Scientist: The surface this nanobody covers is a patch of helices and adjoining loops on HPr, the phosphocarrier protein of the phosphotransferase system, from Eubacteriales.

The target sequence is: MERKVTIVNASGLHARPAGMFVKKASEFKSSVEIEFNGKKINAKSIMGVMSLGLAKGNEIKIIANGEDAQSALDALVALVESGFGE

The starting nanobody is: QVQLQESGGGLVQAGGSLRLSCAASGRTSSIISVGWFRQAPGKEREFVATVFWEDGLAVYADFVKGRFTLSRDNAKNMVYLQMNSLKPEDTAVYYCGALTKDPGSFSEGYYDYWGQGTQVTVSS

Numbering runs sequentially along each chain, with no antibody scheme. How do the two meet?

Colleague: The structures and binding effects described here may be plausible, but all are computed rather than measured. In the binder's CDR2, Phe52 rests against target Arg16, and Asp55 forms a salt bridge with that arginine. Leu57 lies across target Gly19, Met20 and Lys23, and Val59 meets target Gly19 and Ile46. Framework Asp62 hydrogen-bonds to target Ser45. In CDR3, Asp102 hydrogen-bonds to target His14, Pro103 sits against target Ala15, and Phe106 covers target Ala15 and Ile46.

Scientist: What happens when the binder carries p.Asp55Lys/p.Pro103Tyr?

Colleague: It ranks lower than the start, which remains the incumbent, the best design so far. No reliable binding arrangement emerges. Lysine puts a positive charge where aspartate pairs with target Arg16, and tyrosine adds bulk beside target Ala15. Either could be responsible.

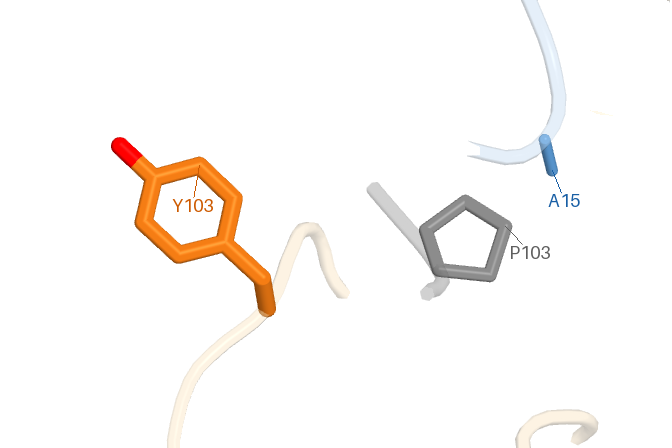
The p.Pro103Tyr variant is overlaid on the earlier pose beside target Ala15, with the old side chain gray, the new one orange and target residues blue. In every panel, a dashed line is a polar contact in that particular model; the discussion ignores those that don't recur across predictions.

Scientist: And p.Leu57Ile?

Colleague: That is predicted to be deleterious. Leucine spans target Gly19, Met20 and Lys23, whereas the isoleucine design has no dependable placement. Both side chains are hydrophobic, so the difference may be shape, since isoleucine branches closer to the backbone.

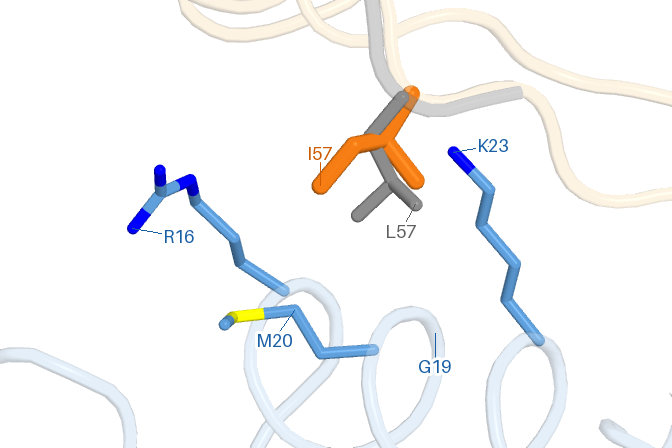
The mutation p.Leu57Ile appears with target Arg16, Gly19, Met20 and Lys23.

Scientist: How does p.Ile32Tyr/p.Pro103Val fare?

Colleague: It scores far above the start and becomes the incumbent. Binder Val103 makes a backbone-to-backbone hydrogen bond with target Ala15, where proline only rests against it. Proline lacks an amide hydrogen, so replacing it may permit that bond. Binder Asp102 also settles against target Ala15 and Arg16, hydrogen-bonding to the arginine's backbone. In CDR1, Tyr32 grazes target Arg16, whereas isoleucine has no steady contact. The credit belongs to the pair.

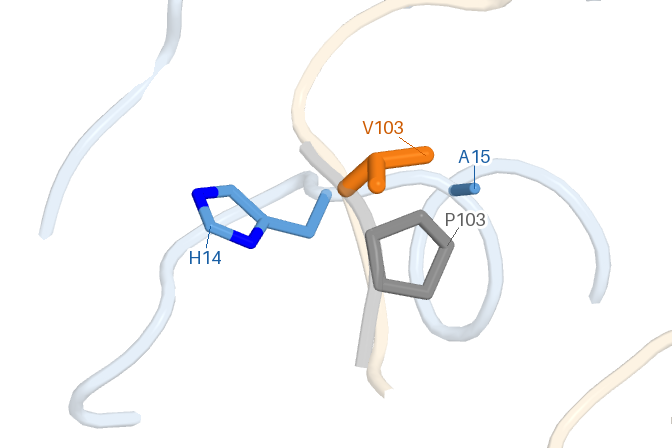
The mutation p.Pro103Val is shown beside target His14 and Ala15.

Scientist: What does p.Asp55Ala do on that background?

Colleague: The modelled interaction gets much weaker, and the binder's placement becomes uncertain. Alanine has neither the charge nor the reach for the salt bridge with target Arg16, which suggests that this pairing anchors CDR2.

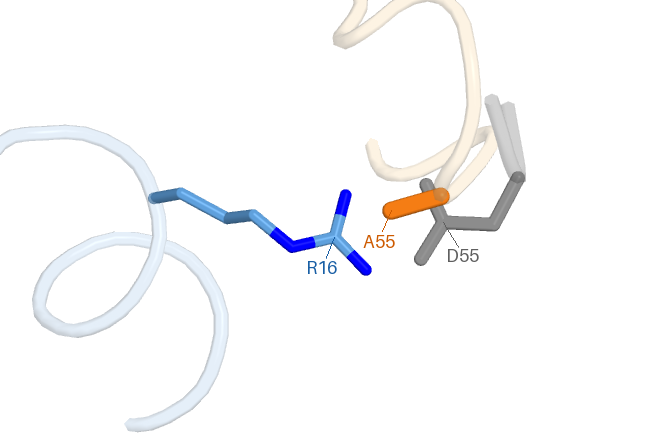
The p.Asp55Ala variant is laid onto the earlier pose near target Arg16.

Scientist: What about p.Asp55Ile/p.Leu57Glu?

Colleague: This design ranks far lower, with no trustworthy pose. It removes the acidic partner of target Arg16 and puts a charge where leucine covers target Gly19, Met20 and Lys23. Any attraction between glutamate and that lysine seems insufficient to compensate.

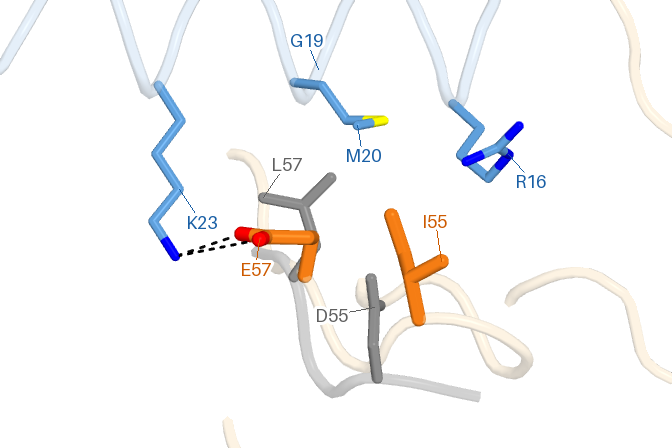
The pair p.Asp55Ile/p.Leu57Glu is drawn with target Arg16, Gly19, Met20 and Lys23.

Scientist: Where does p.Val59Pro/p.Gly104Val land?

Colleague: It scores below the incumbent. Binder Pro59 keeps valine's contact with target Ile46 but loses Gly19. Binder Val104 leans on target His14, where glycine only brushes His14 and Met50. Meanwhile, binder Asp102 leaves target Ala15 and Arg16 to hydrogen-bond with His14. The cost could arise in either loop.

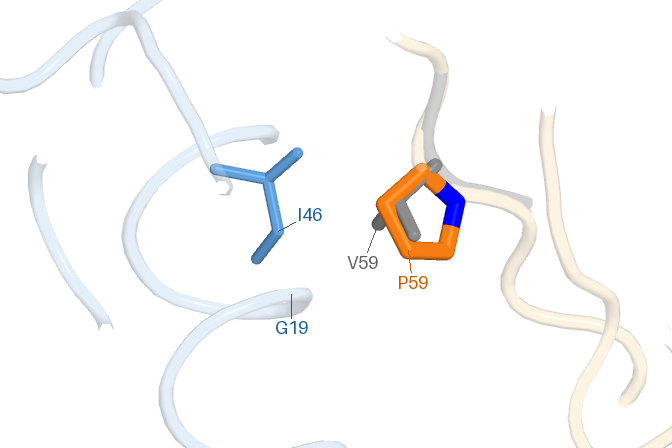
The mutation p.Val59Pro appears beside target Gly19 and Ile46.

Scientist: What is the effect of p.Leu57Gln?

Colleague: It is predicted to be strongly deleterious, and the binder cannot be placed with confidence. Glutamine's polar amide probably suits this site less well than leucine, because target Gly19, Met20 and the hydrocarbon stem of Lys23 offer a largely nonpolar surface.

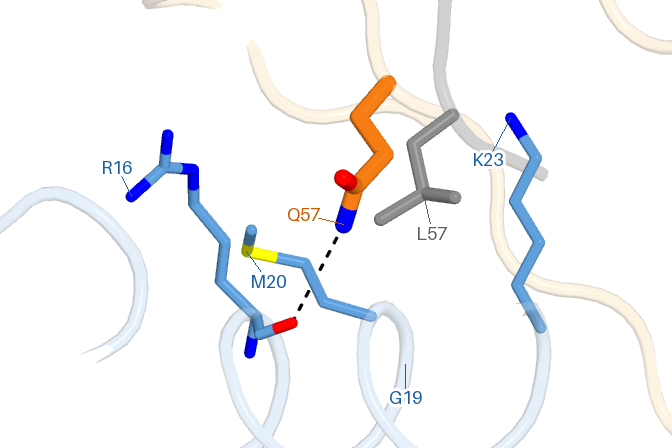
The mutation p.Leu57Gln is shown with target Arg16, Gly19, Met20 and Lys23.

Scientist: And p.Asp55Ile by itself?

Colleague: It ranks far lower. The salt bridge to target Arg16 disappears and the binder adopts a different pose, with its Ile55 just skimming target Ile46 and Met47. The aspartate may therefore help set the orientation of the whole nanobody.

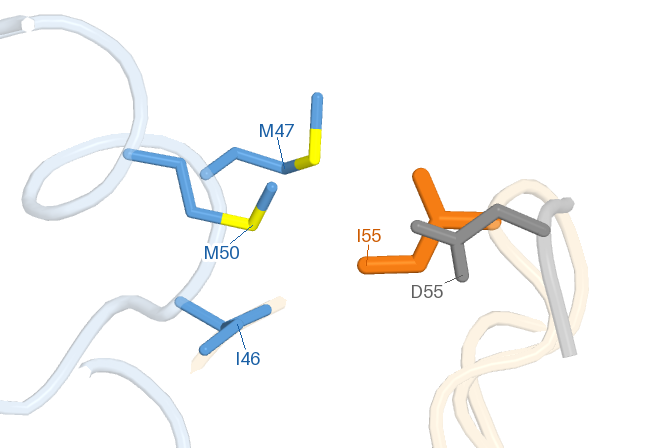
The mutation p.Asp55Ile appears near target Ile46, Met47 and Met50, with the old binder laid onto the new pose.

Scientist: How does p.Asp55Glu compare?

Colleague: The modelled interaction gets much weaker. Glutamate still forms the salt bridge and also lies against target Arg16, but binder Asp102 shifts to target His14, losing its contacts with Ala15 and Arg16, including the backbone hydrogen bond. Charge alone seems insufficient, and the extra methylene may disturb the geometry around the arginine.

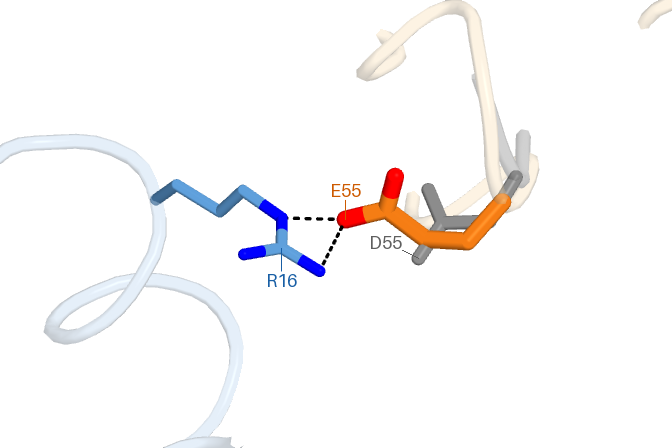
The mutation p.Asp55Glu is drawn beside target Arg16.

Scientist: What comes of p.Gly104Ser?

Colleague: It is predicted to be neutral, so the incumbent stays. Serine keeps glycine's faint contact with target Met50, though not with His14. Binder Asp102 again trades target Ala15 and Arg16 for His14, here with a hydrogen bond, so that shift does not always carry a cost.

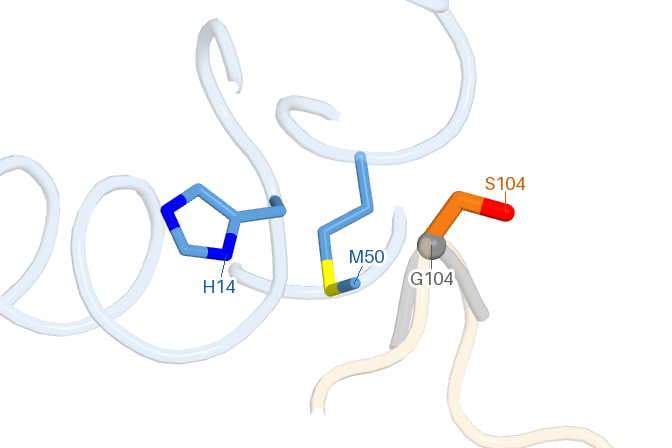
The mutation p.Gly104Ser appears with target His14 and Met50.

Scientist: What about p.Asp102Asn/p.Gly104Phe?

Colleague: That design scores far below the incumbent and has no convincing placement. Asparagine removes the negative charge beside the backbone of target Arg16, while phenylalanine adds a large ring where glycine skirts target His14 and Met50. Altered hydrogen bonding and crowding are both possible causes.

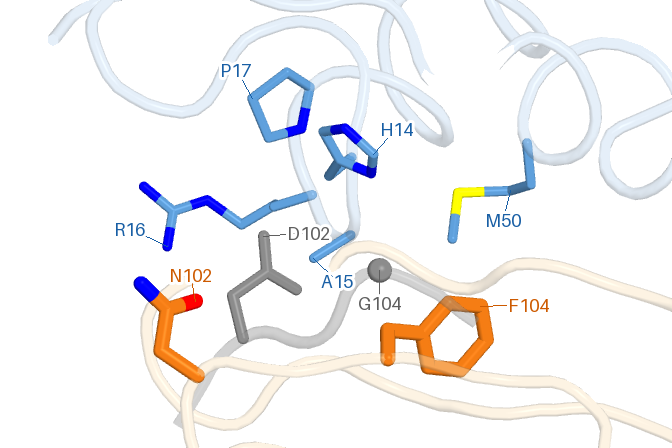
The pair p.Asp102Asn/p.Gly104Phe is shown with target His14, Ala15, Arg16, Pro17 and Met50.

Scientist: And p.Asp55Tyr/p.Leu57Ile?

Colleague: It ranks far lower, and its pose is unresolved. Tyrosine cannot replace the salt bridge to target Arg16, and isoleucine is already unfavorable by itself at the site facing target Gly19, Met20 and Lys23. Both mutations may contribute.

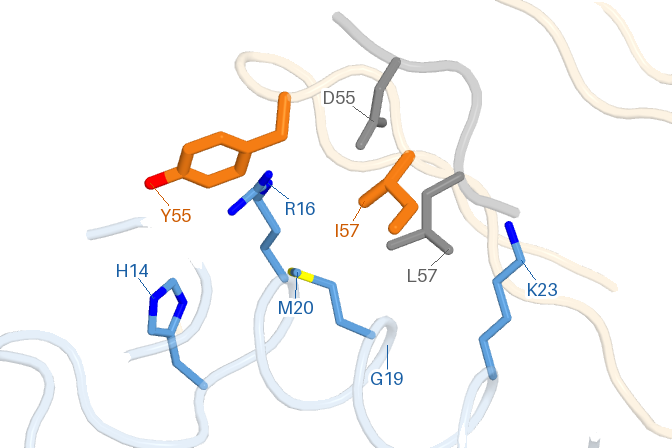
The pair p.Asp55Tyr/p.Leu57Ile is drawn with target His14, Arg16, Gly19, Met20 and Lys23.

Scientist: How does p.Phe52Trp/p.Gly104Leu fare?

Colleague: It ranks about level with the incumbent and is not carried forward. Tryptophan covers target Ala15 and Arg16, as phenylalanine does in the incumbent. Leucine replaces glycine's light touches with fuller contact against target Ala15, Ile46 and Met50. However, binder Asp62 loses its packing against target Ser45, and binder Asp102 loses target Ala15 and the bond to Arg16's backbone. The gains and losses may cancel.

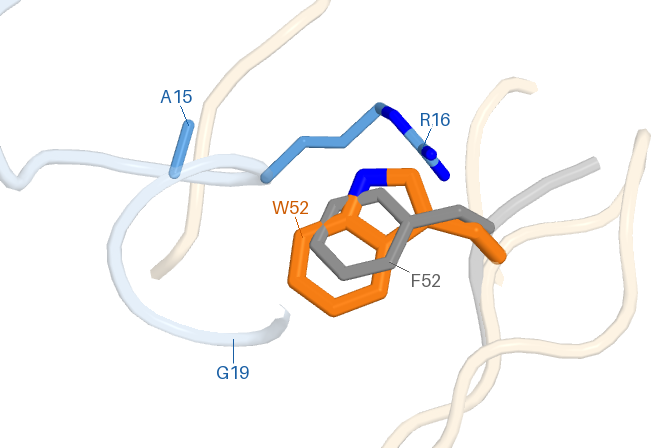
The mutation p.Phe52Trp appears with target Ala15, Arg16 and Gly19.

Scientist: What does p.Gly104Pro do?

Colleague: The modelled interaction gets much stronger, making this the incumbent. Proline sits against target His14, which glycine only grazes, and the binder's framework Phe47 gains contact with target Met47. Valine also reaches that histidine in a lower-ranked double mutant, so the contact may be only part of the explanation. Proline's ring restricts the backbone and could hold CDR3 in a shape that fits the target.

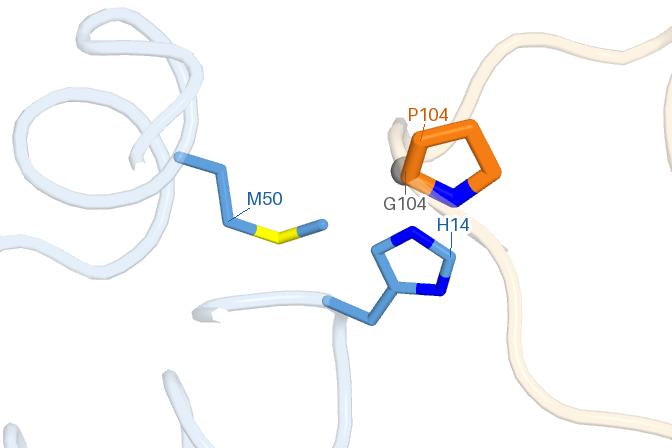
The mutation p.Gly104Pro is shown beside target His14 and Met50.

Scientist: From there, what about p.Val103Thr?

Colleague: It is predicted to be strongly deleterious, leaving no reliable pose. Valine's hydrogen bond to target Ala15 uses backbone atoms that threonine also has, so that contact does not explain the result. Swapping a methyl for a hydroxyl might change the loop's preferred shape or solvation.

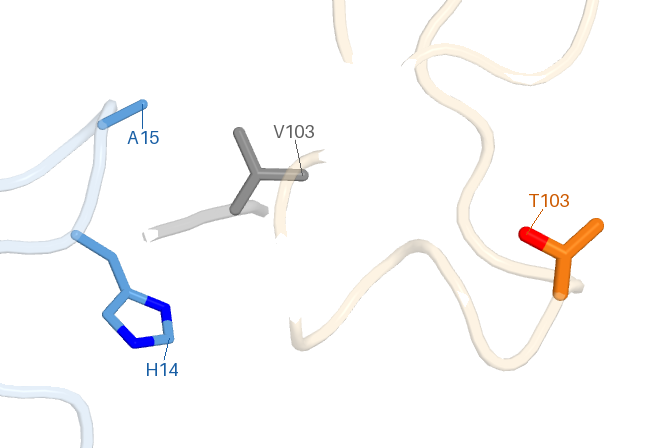
The p.Val103Thr variant is overlaid on the earlier pose near target His14 and Ala15.

Scientist: Where does p.Leu57Ala/p.Asp102Ile land?

Colleague: It scores far below the incumbent, with its placement in doubt. Alanine is probably too short to cover target Gly19, Met20 and Lys23 as leucine does. Isoleucine's side chain, unlike aspartate's, cannot hydrogen-bond to the backbone of target Arg16. Their separate costs are unknown.

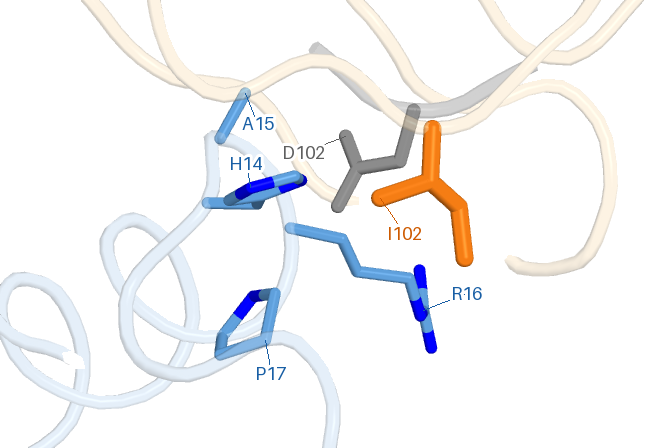
The p.Asp102Ile variant is laid onto the earlier pose with target His14, Ala15, Arg16 and Pro17.

Scientist: What happens with p.Tyr32Asn/p.Asp102Pro?

Colleague: The modelled interaction gets much weaker. In the incumbent, Tyr32 now rests against target Arg16, while Asp102 engages target Ala15 and Arg16. Neither replacement holds a steady contact, and binder Phe52 loses target Ala15. Binder Pro104 gains a backbone hydrogen bond with that alanine, apparently too little to offset the losses.

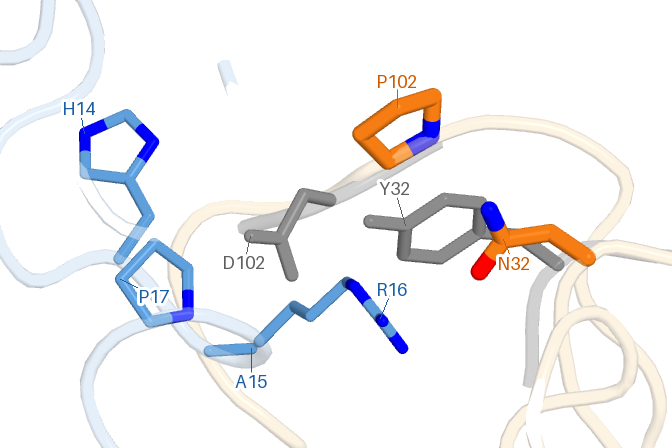
The pair p.Tyr32Asn/p.Asp102Pro appears with target His14, Ala15, Arg16 and Pro17.

Scientist: And p.Val103Ile/p.Phe106Val?

Colleague: This design ranks far lower. Isoleucine preserves the backbone bond to target Ala15. The incumbent's Phe106 spreads over target Ala15, Ile46, Met47 and Met50, whereas valine reaches only Met47. Reduced hydrophobic coverage is a plausible cause, although the two mutations are not separated.

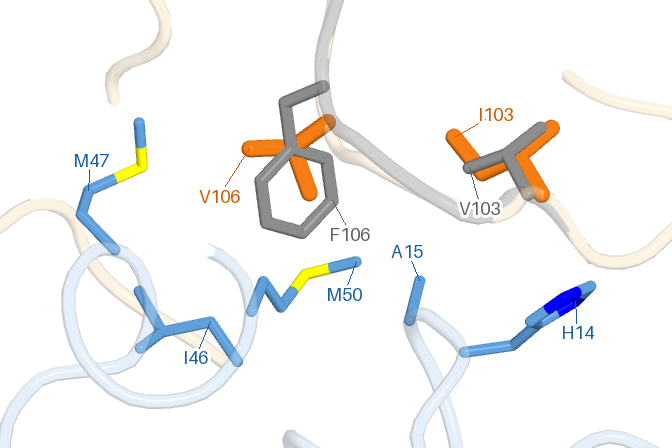
The pair p.Val103Ile/p.Phe106Val is drawn with target His14, Ala15, Ile46, Met47 and Met50.

Scientist: How does p.Ser33Ala/p.Tyr111Phe compare?

Colleague: It is predicted to be beneficial and becomes the incumbent. Each mutation removes a hydroxyl, and neither position has steady target contact before or after. Binder Asp102 gains a hydrogen bond to the backbone of target Ala15, so the effect may be indirect, through loop positioning. Neither mutation can be credited alone.

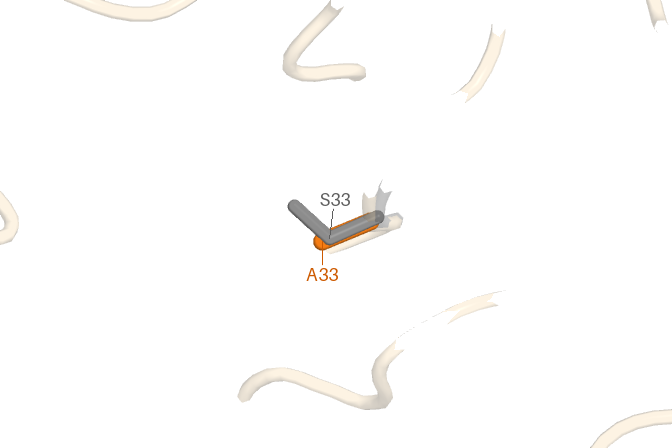
The mutation p.Ser33Ala is shown with no target residue close enough to draw.

Scientist: Which design is best overall?

Colleague: The one carrying p.Ile32Tyr/p.Ser33Ala/p.Pro103Val/p.Gly104Pro/p.Tyr111Phe. It ranks far higher than the start, and its interface is predicted with confidence.

Its sequence is: QVQLQESGGGLVQAGGSLRLSCAASGRTSSIYAVGWFRQAPGKEREFVATVFWEDGLAVYADFVKGRFTLSRDNAKNMVYLQMNSLKPEDTAVYYCGALTKDVPSFSEGYFDYWGQGTQVTVSS

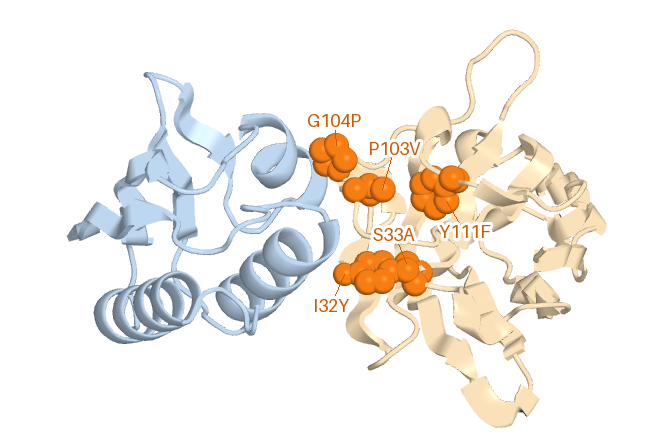
The whole final complex shows the target in pale blue and the binder in pale orange, with side chains that differ from the start as orange spheres.

Scientist: So what does this target want from a binder?

Colleague: The predictions favor a close fit around target His14, Ala15 and Arg16. Binder Asp55 supplies the salt bridge to the arginine, which the binder's aromatic Tyr32 and Phe52 also contact. In CDR3, Asp102 hydrogen-bonds to the target backbone at Ala15 and Arg16, nonpolar Val103 offers its own backbone to target Ala15, and rigid Pro104 meets target His14.

Around that center, they favor hydrophobic coverage: binder Leu57 over target Gly19, Met20 and Lys23, Val59 against target Gly19 and Ile46, and the large Phe106 ring across target Ala15, Ile46, Met47 and Met50. The framework adds Phe47 against target Met47 and a hydrogen bond from Asp62 to target Ser45.

They argue against replacing binder Asp55, even with glutamate, changing the branching or polarity of Leu57, or putting threonine at 103. Designs that replace Asp102 or shrink Phe106 also rank far lower, though that evidence comes only from paired mutations. On this surface, even a conservative substitution can weaken the modelled interaction, so length and shape deserve as much attention as charge.